Engineer: The target is a COQ10 START domain-containing protein from unclassified Verrucomicrobiota: MKTAQHEPARSKKPPKPAPTLIDLNADCQSIVVNAPAAETYSSLLRFEELPRFLTSINKIDNVSTNGFSCTSIIDGEESTSDVLIMMRVPDRRIAWQAVSENFRVGVIVLDPLTDGTTRVTVKVRSIIEPVILAGALRQYLRNFKQLVEAAIACERPSSPM

The starting minibinder is: NKEQYKKERKKFKKELLDKIKSLSPEKRKIYLENQLSRINFFLEDQKEEEEELSEDELDESDKEIYEFFKKVLEMKKKIVLKALKQ

Folding the sequences together gives this model.
């Protein structure tokens, strides 16, 4: 006997399967932009402006109607990812995803308000840590609002309001 | 427009199948799991949107865009789930 039955099944429970889905963090934030939805939407489409209001973005390349390449700097290291525009509903929403190891998907929704302003909502899911993700979304929304509102004021310099 | 949407869905289907075929088995599984997570995010968002929109907020062309996107997502999900079983 003495089969040295070397625990043929000793802890050979199936190897813990690698996670089949990536654990993602989610965030959703809104801000009101003092501009009509059409002008706000047009500003969203100027993807080359992203570095002006997201400090983690170094540059934007290869801008087209289908997306762009985004180079970010994290901890002194650059990484580049492609961003694909998945869906557009004029003046209302854009769905997008980044196709990189820094997995990121999102939707930007525009809701026109009765006073002629626009509520911009950004919903994102990402592997980025929740506190960092939330900070980035808030920074984007605040700076986006300021940029859009300044651009409108510049185009209509005689407007008293 | 219905004919154009059908052509676009076939294009997205082909692109997905070609991408899956191009990957090694190990990279394929990771890719498919990532795709499933992305697809579910957009489907959940569309469900929330359907609950929030009033019936008269959308014109017909916008409704067609939403329906098209939903059909693409559902088609991709079916393909991804089938490939994960293999």

How does it sit?

Analyst: Binder helix 2 lies across the target's strands, with Phe41 and Phe42 against target Val105 and Val107, and acidic side chains facing target Arg93, Lys123 and Arg125. Binder helix 3 covers target Met86, Met87 and Val89. Every structure and outcome here is computed, and none of these binders has been made or measured.

Engineer: In the first trial, what's the predicted effect of Glu48 to Arg on binding?

Analyst: Strongly negative. Glu48, in helix 2, forms a salt bridge with target Lys123. Arginine puts like charges together, which may explain why no reliable pose emerges. The starting design remains the current lead.

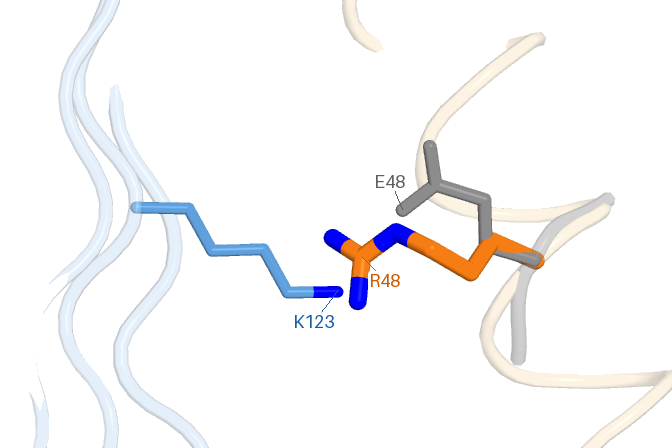
Glu48 to Arg, overlaid on the earlier pose near target Lys123, with the old side chain gray, the new orange and target residues blue. Each close-up shows one of several predicted models, with close polar atoms joined by dashes; the text counts only contacts that most of the models share.

Engineer: Is Asn34 to Leu, Leu36 to Ile, Tyr66 to Gln and Phe69 to Asn a predicted upgrade?

Analyst: No, a large downgrade, with no dependable pose. In helix 3, Tyr66 and Phe69 cover the hydrophobic patch around target Met87. Smaller polar side chains probably cover it poorly, though the helix 2 replacements may contribute.

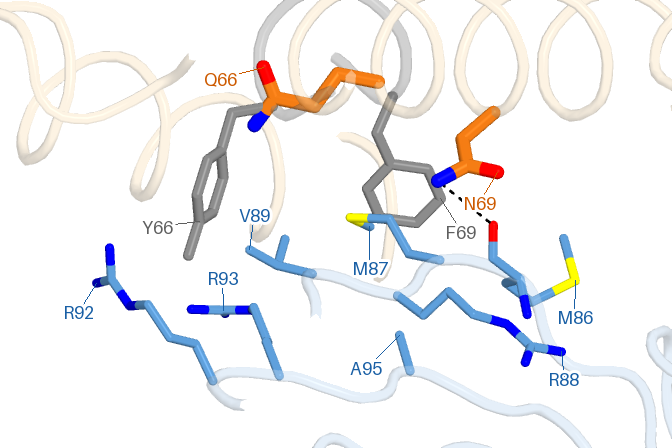
Phe69 to Asn and Tyr66 to Gln near target Met86, Met87, Val89 and Arg93.

Engineer: Do Tyr31 to Phe, Asn34 to Gln, Phe42 to Asn and Glu49 to Met reduce predicted affinity?

Analyst: Yes, sharply, and the pose becomes uncertain. Among these helix 2 positions, Phe42 rests on target Met86, Ala95, Val105 and Val107, which asparagine may be too small to cover. Methionine also cannot keep Glu49's salt bridge with target Arg93.

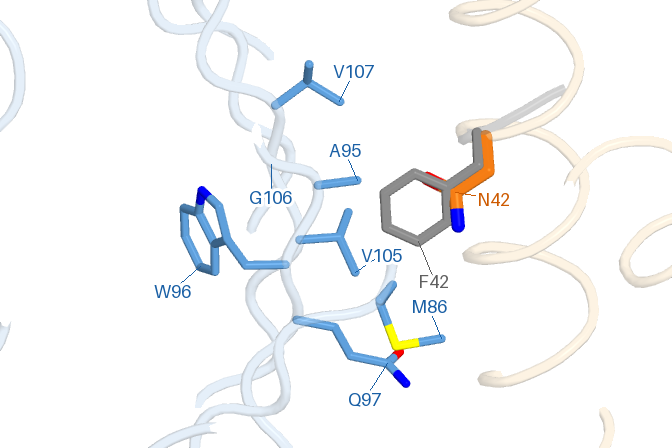
Phe42 to Asn, overlaid on the earlier pose near target Ala95, Val105 and Val107.

Engineer: So if I introduce Arg38 to Ala, does modelled binding go down?

Analyst: No, it goes up, making this the current lead. Arg38, in helix 2, hydrogen-bonds to target Gln97 and the Ala98 backbone. Alanine gives those bonds up but still touches target Phe103 and Val105, while binder Gln35 takes over bonding to Gln97. A small side chain may let the helix settle more comfortably.

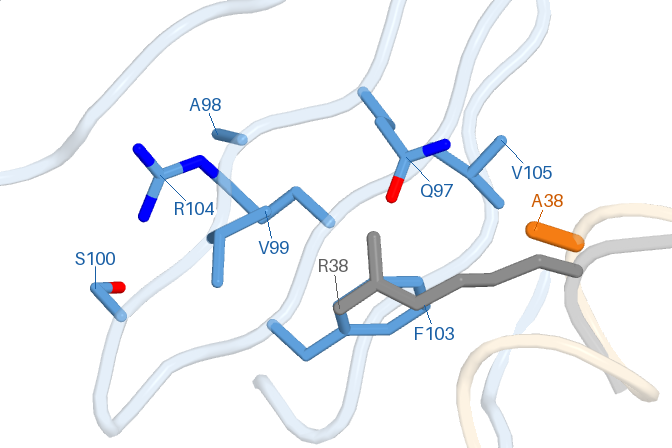
Arg38 to Ala near target Gln97, Phe103 and Val105.

Engineer: Do Gln4 to Glu, Leu53 to Glu, Asp59 to Ser and Asp62 to Thr raise, lower or preserve predicted binding?

Analyst: They preserve it, so the current lead stays. Position 4 in helix 1 and loop positions 53 and 59 have little or no target contact. In helix 3, threonine touches target Val89 just as Asp62 does.

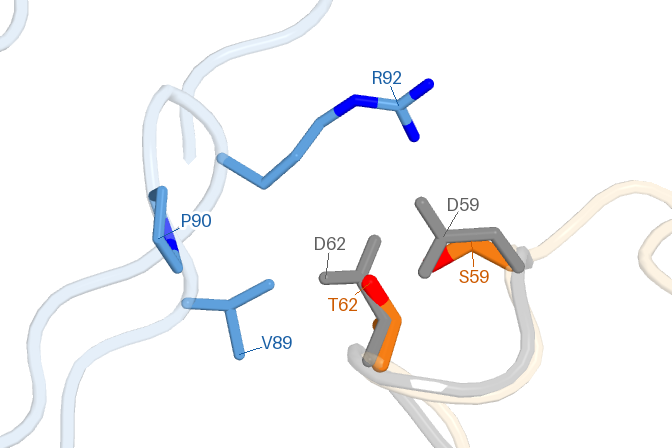
Asp62 to Thr and Asp59 to Ser near target Val89, Pro90 and Arg92.

Engineer: What's the expected effect of Asn34 to Lys, Ile65 to Tyr, Tyr66 to Asp and Phe69 to Ile?

Analyst: Very negative, with no trustworthy pose. The helix 3 replacements reshape the surface meeting target Met87 and Val89. Aspartate's charge seems ill suited to that hydrophobic patch, but its effect is not isolated.

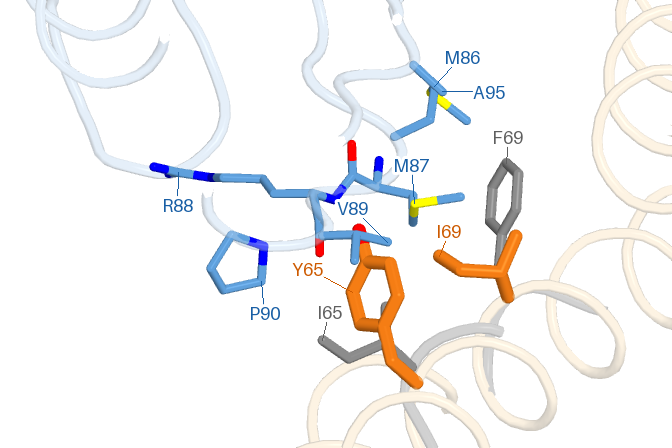
Ile65 to Tyr and Phe69 to Ile, overlaid on the earlier pose near target Met86, Met87 and Val89.

Engineer: Is Asn34 to Gln, Phe42 to His, Glu49 to Gln and Tyr66 to Leu an upgrade over the current lead?

Analyst: Yes, it's a predicted upgrade, and all four carry forward. Gln34 keeps target Phe103 and reaches Val99 and the Ser100 backbone. His42 loses target Met86 and Val107 but keeps a ring against Ala95 and Val105, and replaces binder Gln35 in bonding to target Gln97. Gln49 trades the salt bridge with target Arg93 for a hydrogen bond. Leu66 lets go of Arg93 but still covers target Met87 and Val89. No single replacement can claim the gain.

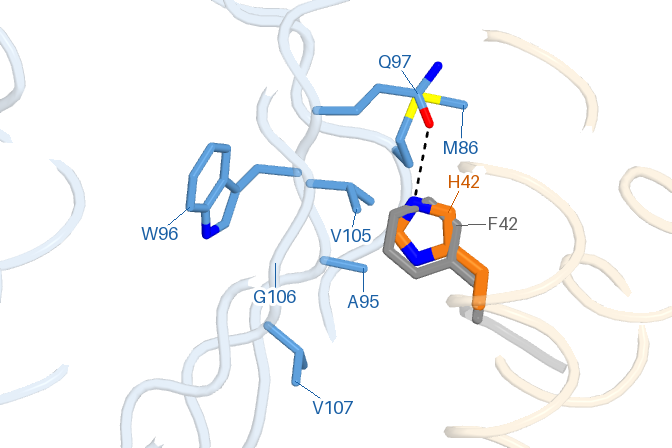
Phe42 to His near target Ala95, Gln97 and Val105.

Engineer: Do Glu33 to Gln, Ala38 to Lys, Phe41 to Trp and Glu44 to Arg reduce modelled affinity?

Analyst: Yes, greatly, and no convincing pose remains. Along helix 2, lysine restores a long cation at 38, tryptophan enlarges the central ring, and arginine turns Glu44's salt bridge with target Arg125 into likely repulsion. The current lead stands.

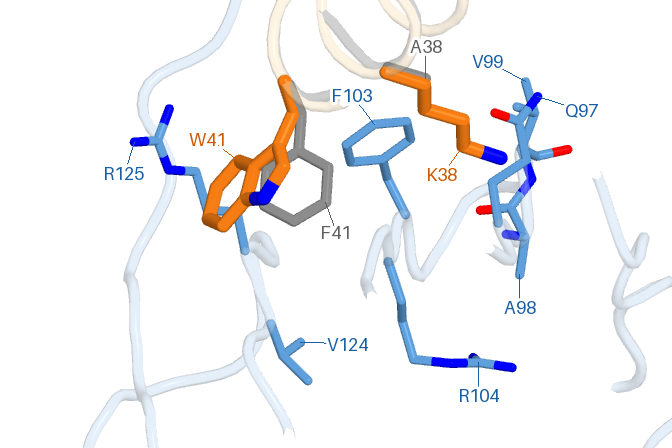
Phe41 to Trp and Ala38 to Lys, overlaid on the earlier pose near target Gln97, Phe103 and Arg125.

Engineer: If I introduce Glu33 to Leu, Gln34 to Met, Ser37 to Ala and His42 to Asn, does predicted binding go down?

Analyst: Yes, it drops steeply, without a settled pose. Methionine cannot make Gln34's hydrogen bond to the target's Ser100 backbone, and asparagine removes the ring over target Ala95 and Val105. Either could matter.

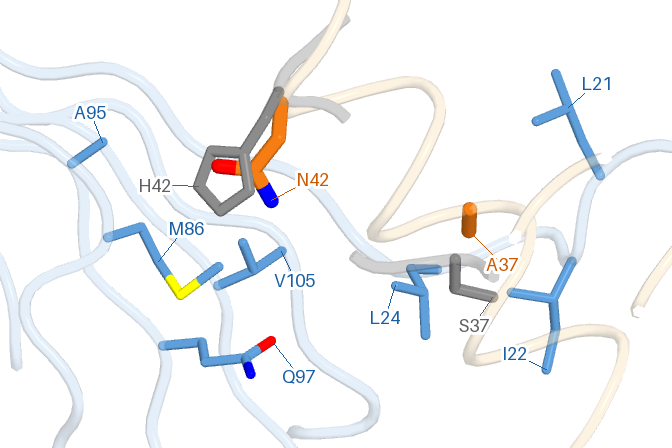
His42 to Asn and Ser37 to Ala near target Leu21, Ala95, Gln97 and Val105.

Engineer: What do Glu33 to Ile, Phe41 to Trp, Asp45 to Met and Leu84 to Ile do to computed binding?

Analyst: They lower it a great deal. Trp41 stays on the strands, reaching target Leu21 but losing Lys123. Met45 forfeits the salt bridges with target Arg93 and Lys123, and binder His42 loses target Gln97 and Val105. Neither isoleucine holds a target contact. The lost charge pairing is a plausible cause.

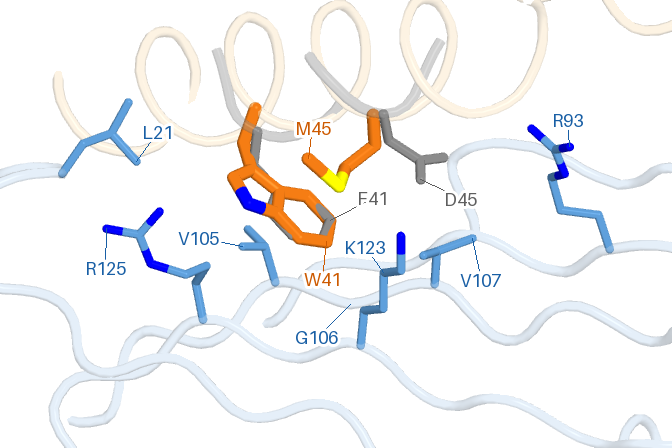
Phe41 to Trp and Asp45 to Met near target Arg93, Val107, Lys123 and Arg125.

Engineer: What's the predicted effect of Gln35 to Glu, Ser37 to His, Leu53 to Glu and Leu58 to Tyr?

Analyst: Positive, and this becomes the current lead. Glu35 turns a glancing contact with target Gln97 into a hydrogen bond. Where Ser37 meets only target Phe103, the larger histidine also reaches Leu21 and Leu24. In the binder's loop, Leu58 has no lasting contact, whereas tyrosine lies against target Val89 and Arg92 and bonds to Arg93, as binder Gln49 loses that bond. Glu53 stays clear. The broader footprint probably explains the shared gain.

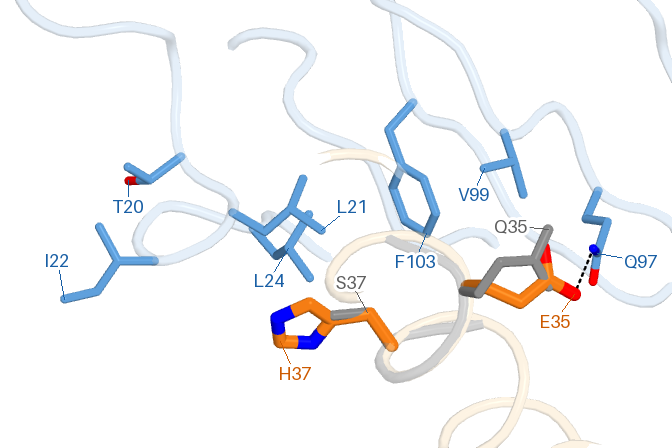
Ser37 to His and Gln35 to Glu near target Leu21, Leu24, Gln97 and Phe103.

Engineer: Is Phe41 to Tyr, Asp45 to Trp, Glu57 to Ser and Asp62 to Ile an expected upgrade?

Analyst: No, a severe downgrade, with the pose in doubt. Asp45 pairs with target Arg93 and Lys123, and loop residue Glu57 with target Arg92. Both charges disappear, and the bigger rings may crowd the strands.

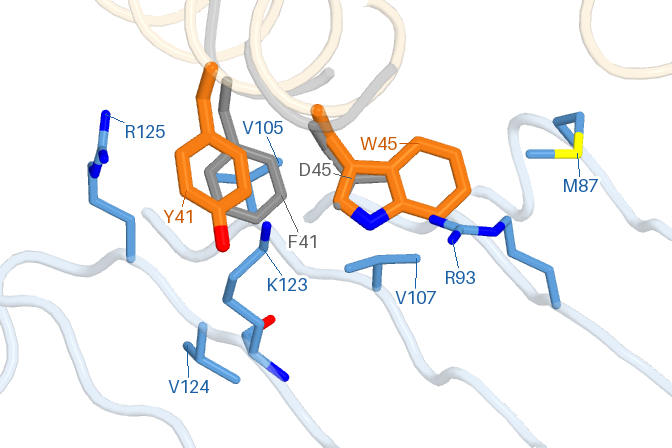
Phe41 to Tyr and Asp45 to Trp, overlaid on the earlier pose near target Arg93, Val107 and Lys123.

Engineer: Do Ile30 to Leu, Glu35 to Lys, Glu44 to Asp and Phe69 to Tyr reduce predicted affinity?

Analyst: Yes, they reduce it. Leu30 finds target Pro19 and Tyr69 keeps phenylalanine's contacts, but the hydrogen bonds from binder positions 35 and 42 to target Gln97 vanish. Asp44 loses target Arg125, presumably because it is shorter than glutamate.

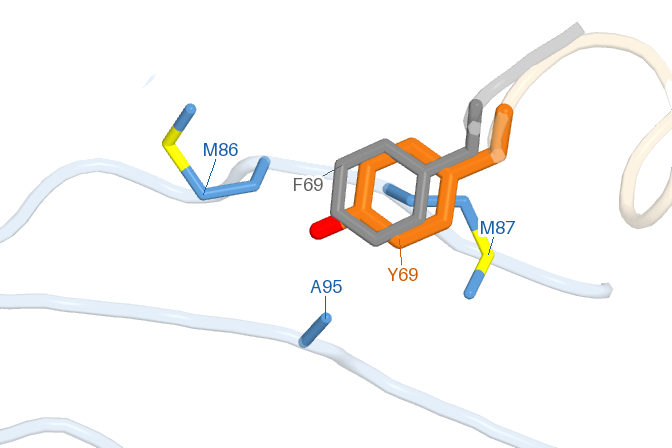
Phe69 to Tyr near target Met86, Met87 and Ala95.

Engineer: If I introduce Tyr31 to Gln, Glu33 to Ile, Phe41 to Trp and Asp62 to Val, does binding go down?

Analyst: Yes, it's predicted to drop. Gln31 only grazes target Val99, where tyrosine sits firmly, while Ile33 picks up target Thr20. Trp41 and Val62 keep the old contacts, yet binder Glu44 loses its salt bridge with target Arg125. The larger ring might disturb its neighbours, but this trial cannot establish that.

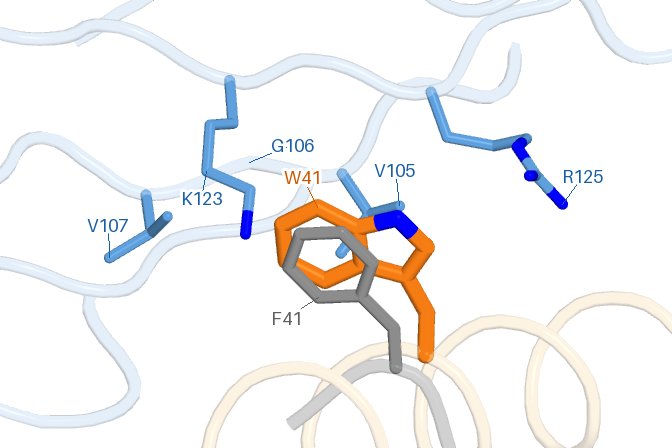
Phe41 to Trp near target Val105, Val107, Lys123 and Arg125.

Engineer: Do Glu35 to Lys, Phe41 to Ala, Glu44 to Gln and Asp45 to Phe raise, lower or preserve modelled binding?

Analyst: They lower it heavily, leaving no credible pose. Alanine removes the ring spanning target Val105 to Val107, and the acids serving target Gln97, Arg125, Arg93 and Lys123 go with it. Shape and charge probably both suffer.

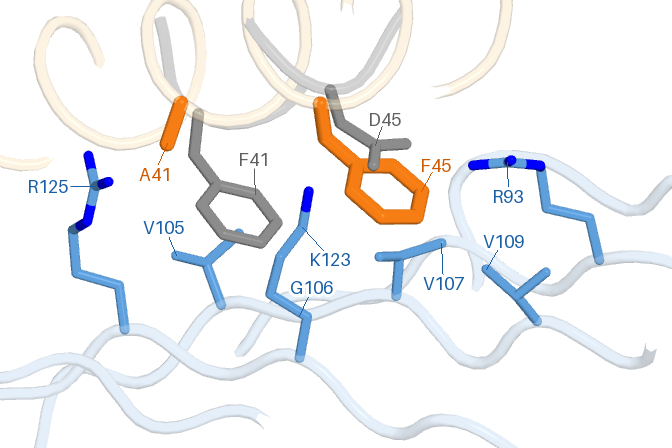
Asp45 to Phe and Phe41 to Ala, overlaid on the earlier pose near target Arg93, Val107, Lys123 and Arg125.

Engineer: What's the predicted effect of Glu48 to Tyr?

Analyst: Neutral, so the current lead stays. Tyrosine merely brushes target Lys123, and the salt bridge from position 48 is gone. That bridge appears dispensable here, suggesting that arginine's earlier problem is the added positive charge.

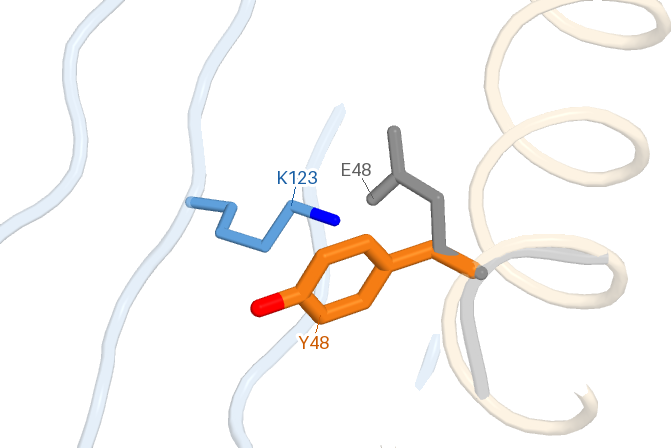
Glu48 to Tyr near target Lys123.

Engineer: Is Ser24 to Asp, His42 to Phe, Gln49 to Tyr and Tyr58 to Leu a predicted upgrade?

Analyst: No, it's a downgrade. Phe42 regains target Met86 and Val107 but cannot hydrogen-bond to Gln97. Leu58 keeps target Arg92 while losing Val89 and the bond to Arg93. Tyr49 still touches target Arg93, and the binder's loop position 24 stays out of contact. The lost hydrogen bonds may outweigh the extra packing.

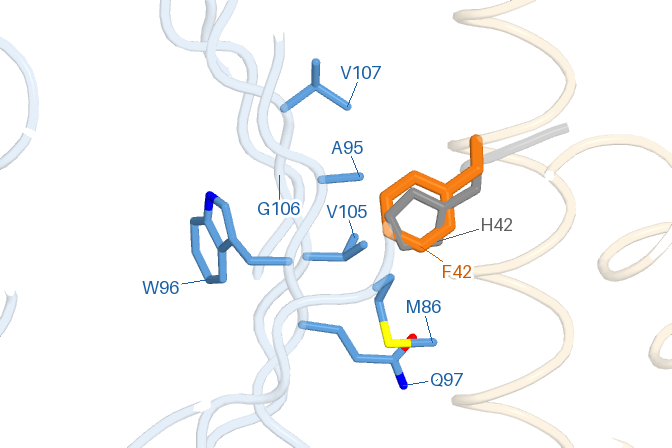
His42 to Phe near target Met86, Gln97, Val105 and Val107.

Engineer: Which design comes out best?

Analyst: The one from the trial introducing Glu35, His37, Glu53 and Tyr58, which also carries Gln34, Ala38, His42, Gln49 and Leu66. It is predicted to bind far better than the start, with a confidently modelled interface.

Its sequence is: NKEQYKKERKKFKKELLDKIKSLSPEKRKIYLEQELHAINFHLEDQKEQEEEESEDEYDESDKEILEFFKKVLEMKKKIVLKALKQ

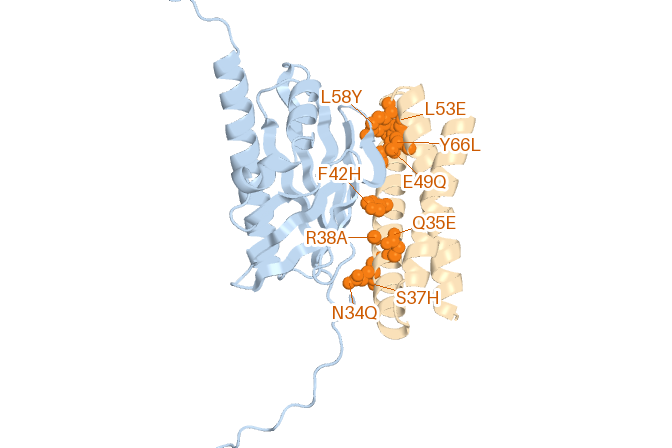
The final complex, with the target pale blue, the binder pale orange and side chains that differ from the start as orange spheres.

Engineer: What does this target want from a binder?

Analyst: The predictions favor Phe41 over target Val105 to Val107, with a small residue at binder position 38. They favor Glu44 and Asp45 facing target Arg125, Arg93 and Lys123, and hydrogen bonds to target Gln97 from Glu35 and His42. Hydrophobic Ile65, Leu66 and Phe69 cover the patch around target Met87, while Gln34, His37 and Tyr58 extend the edges.

They disfavor positive charge at binder positions 44 and 48, long cations at 38, other side chains tried at 41, asparagine at 42, losing the acid at 45, and polar replacements at 66 and 69. Only positions 38 and 48 are changed alone, so the other preferences are inferred from combinations.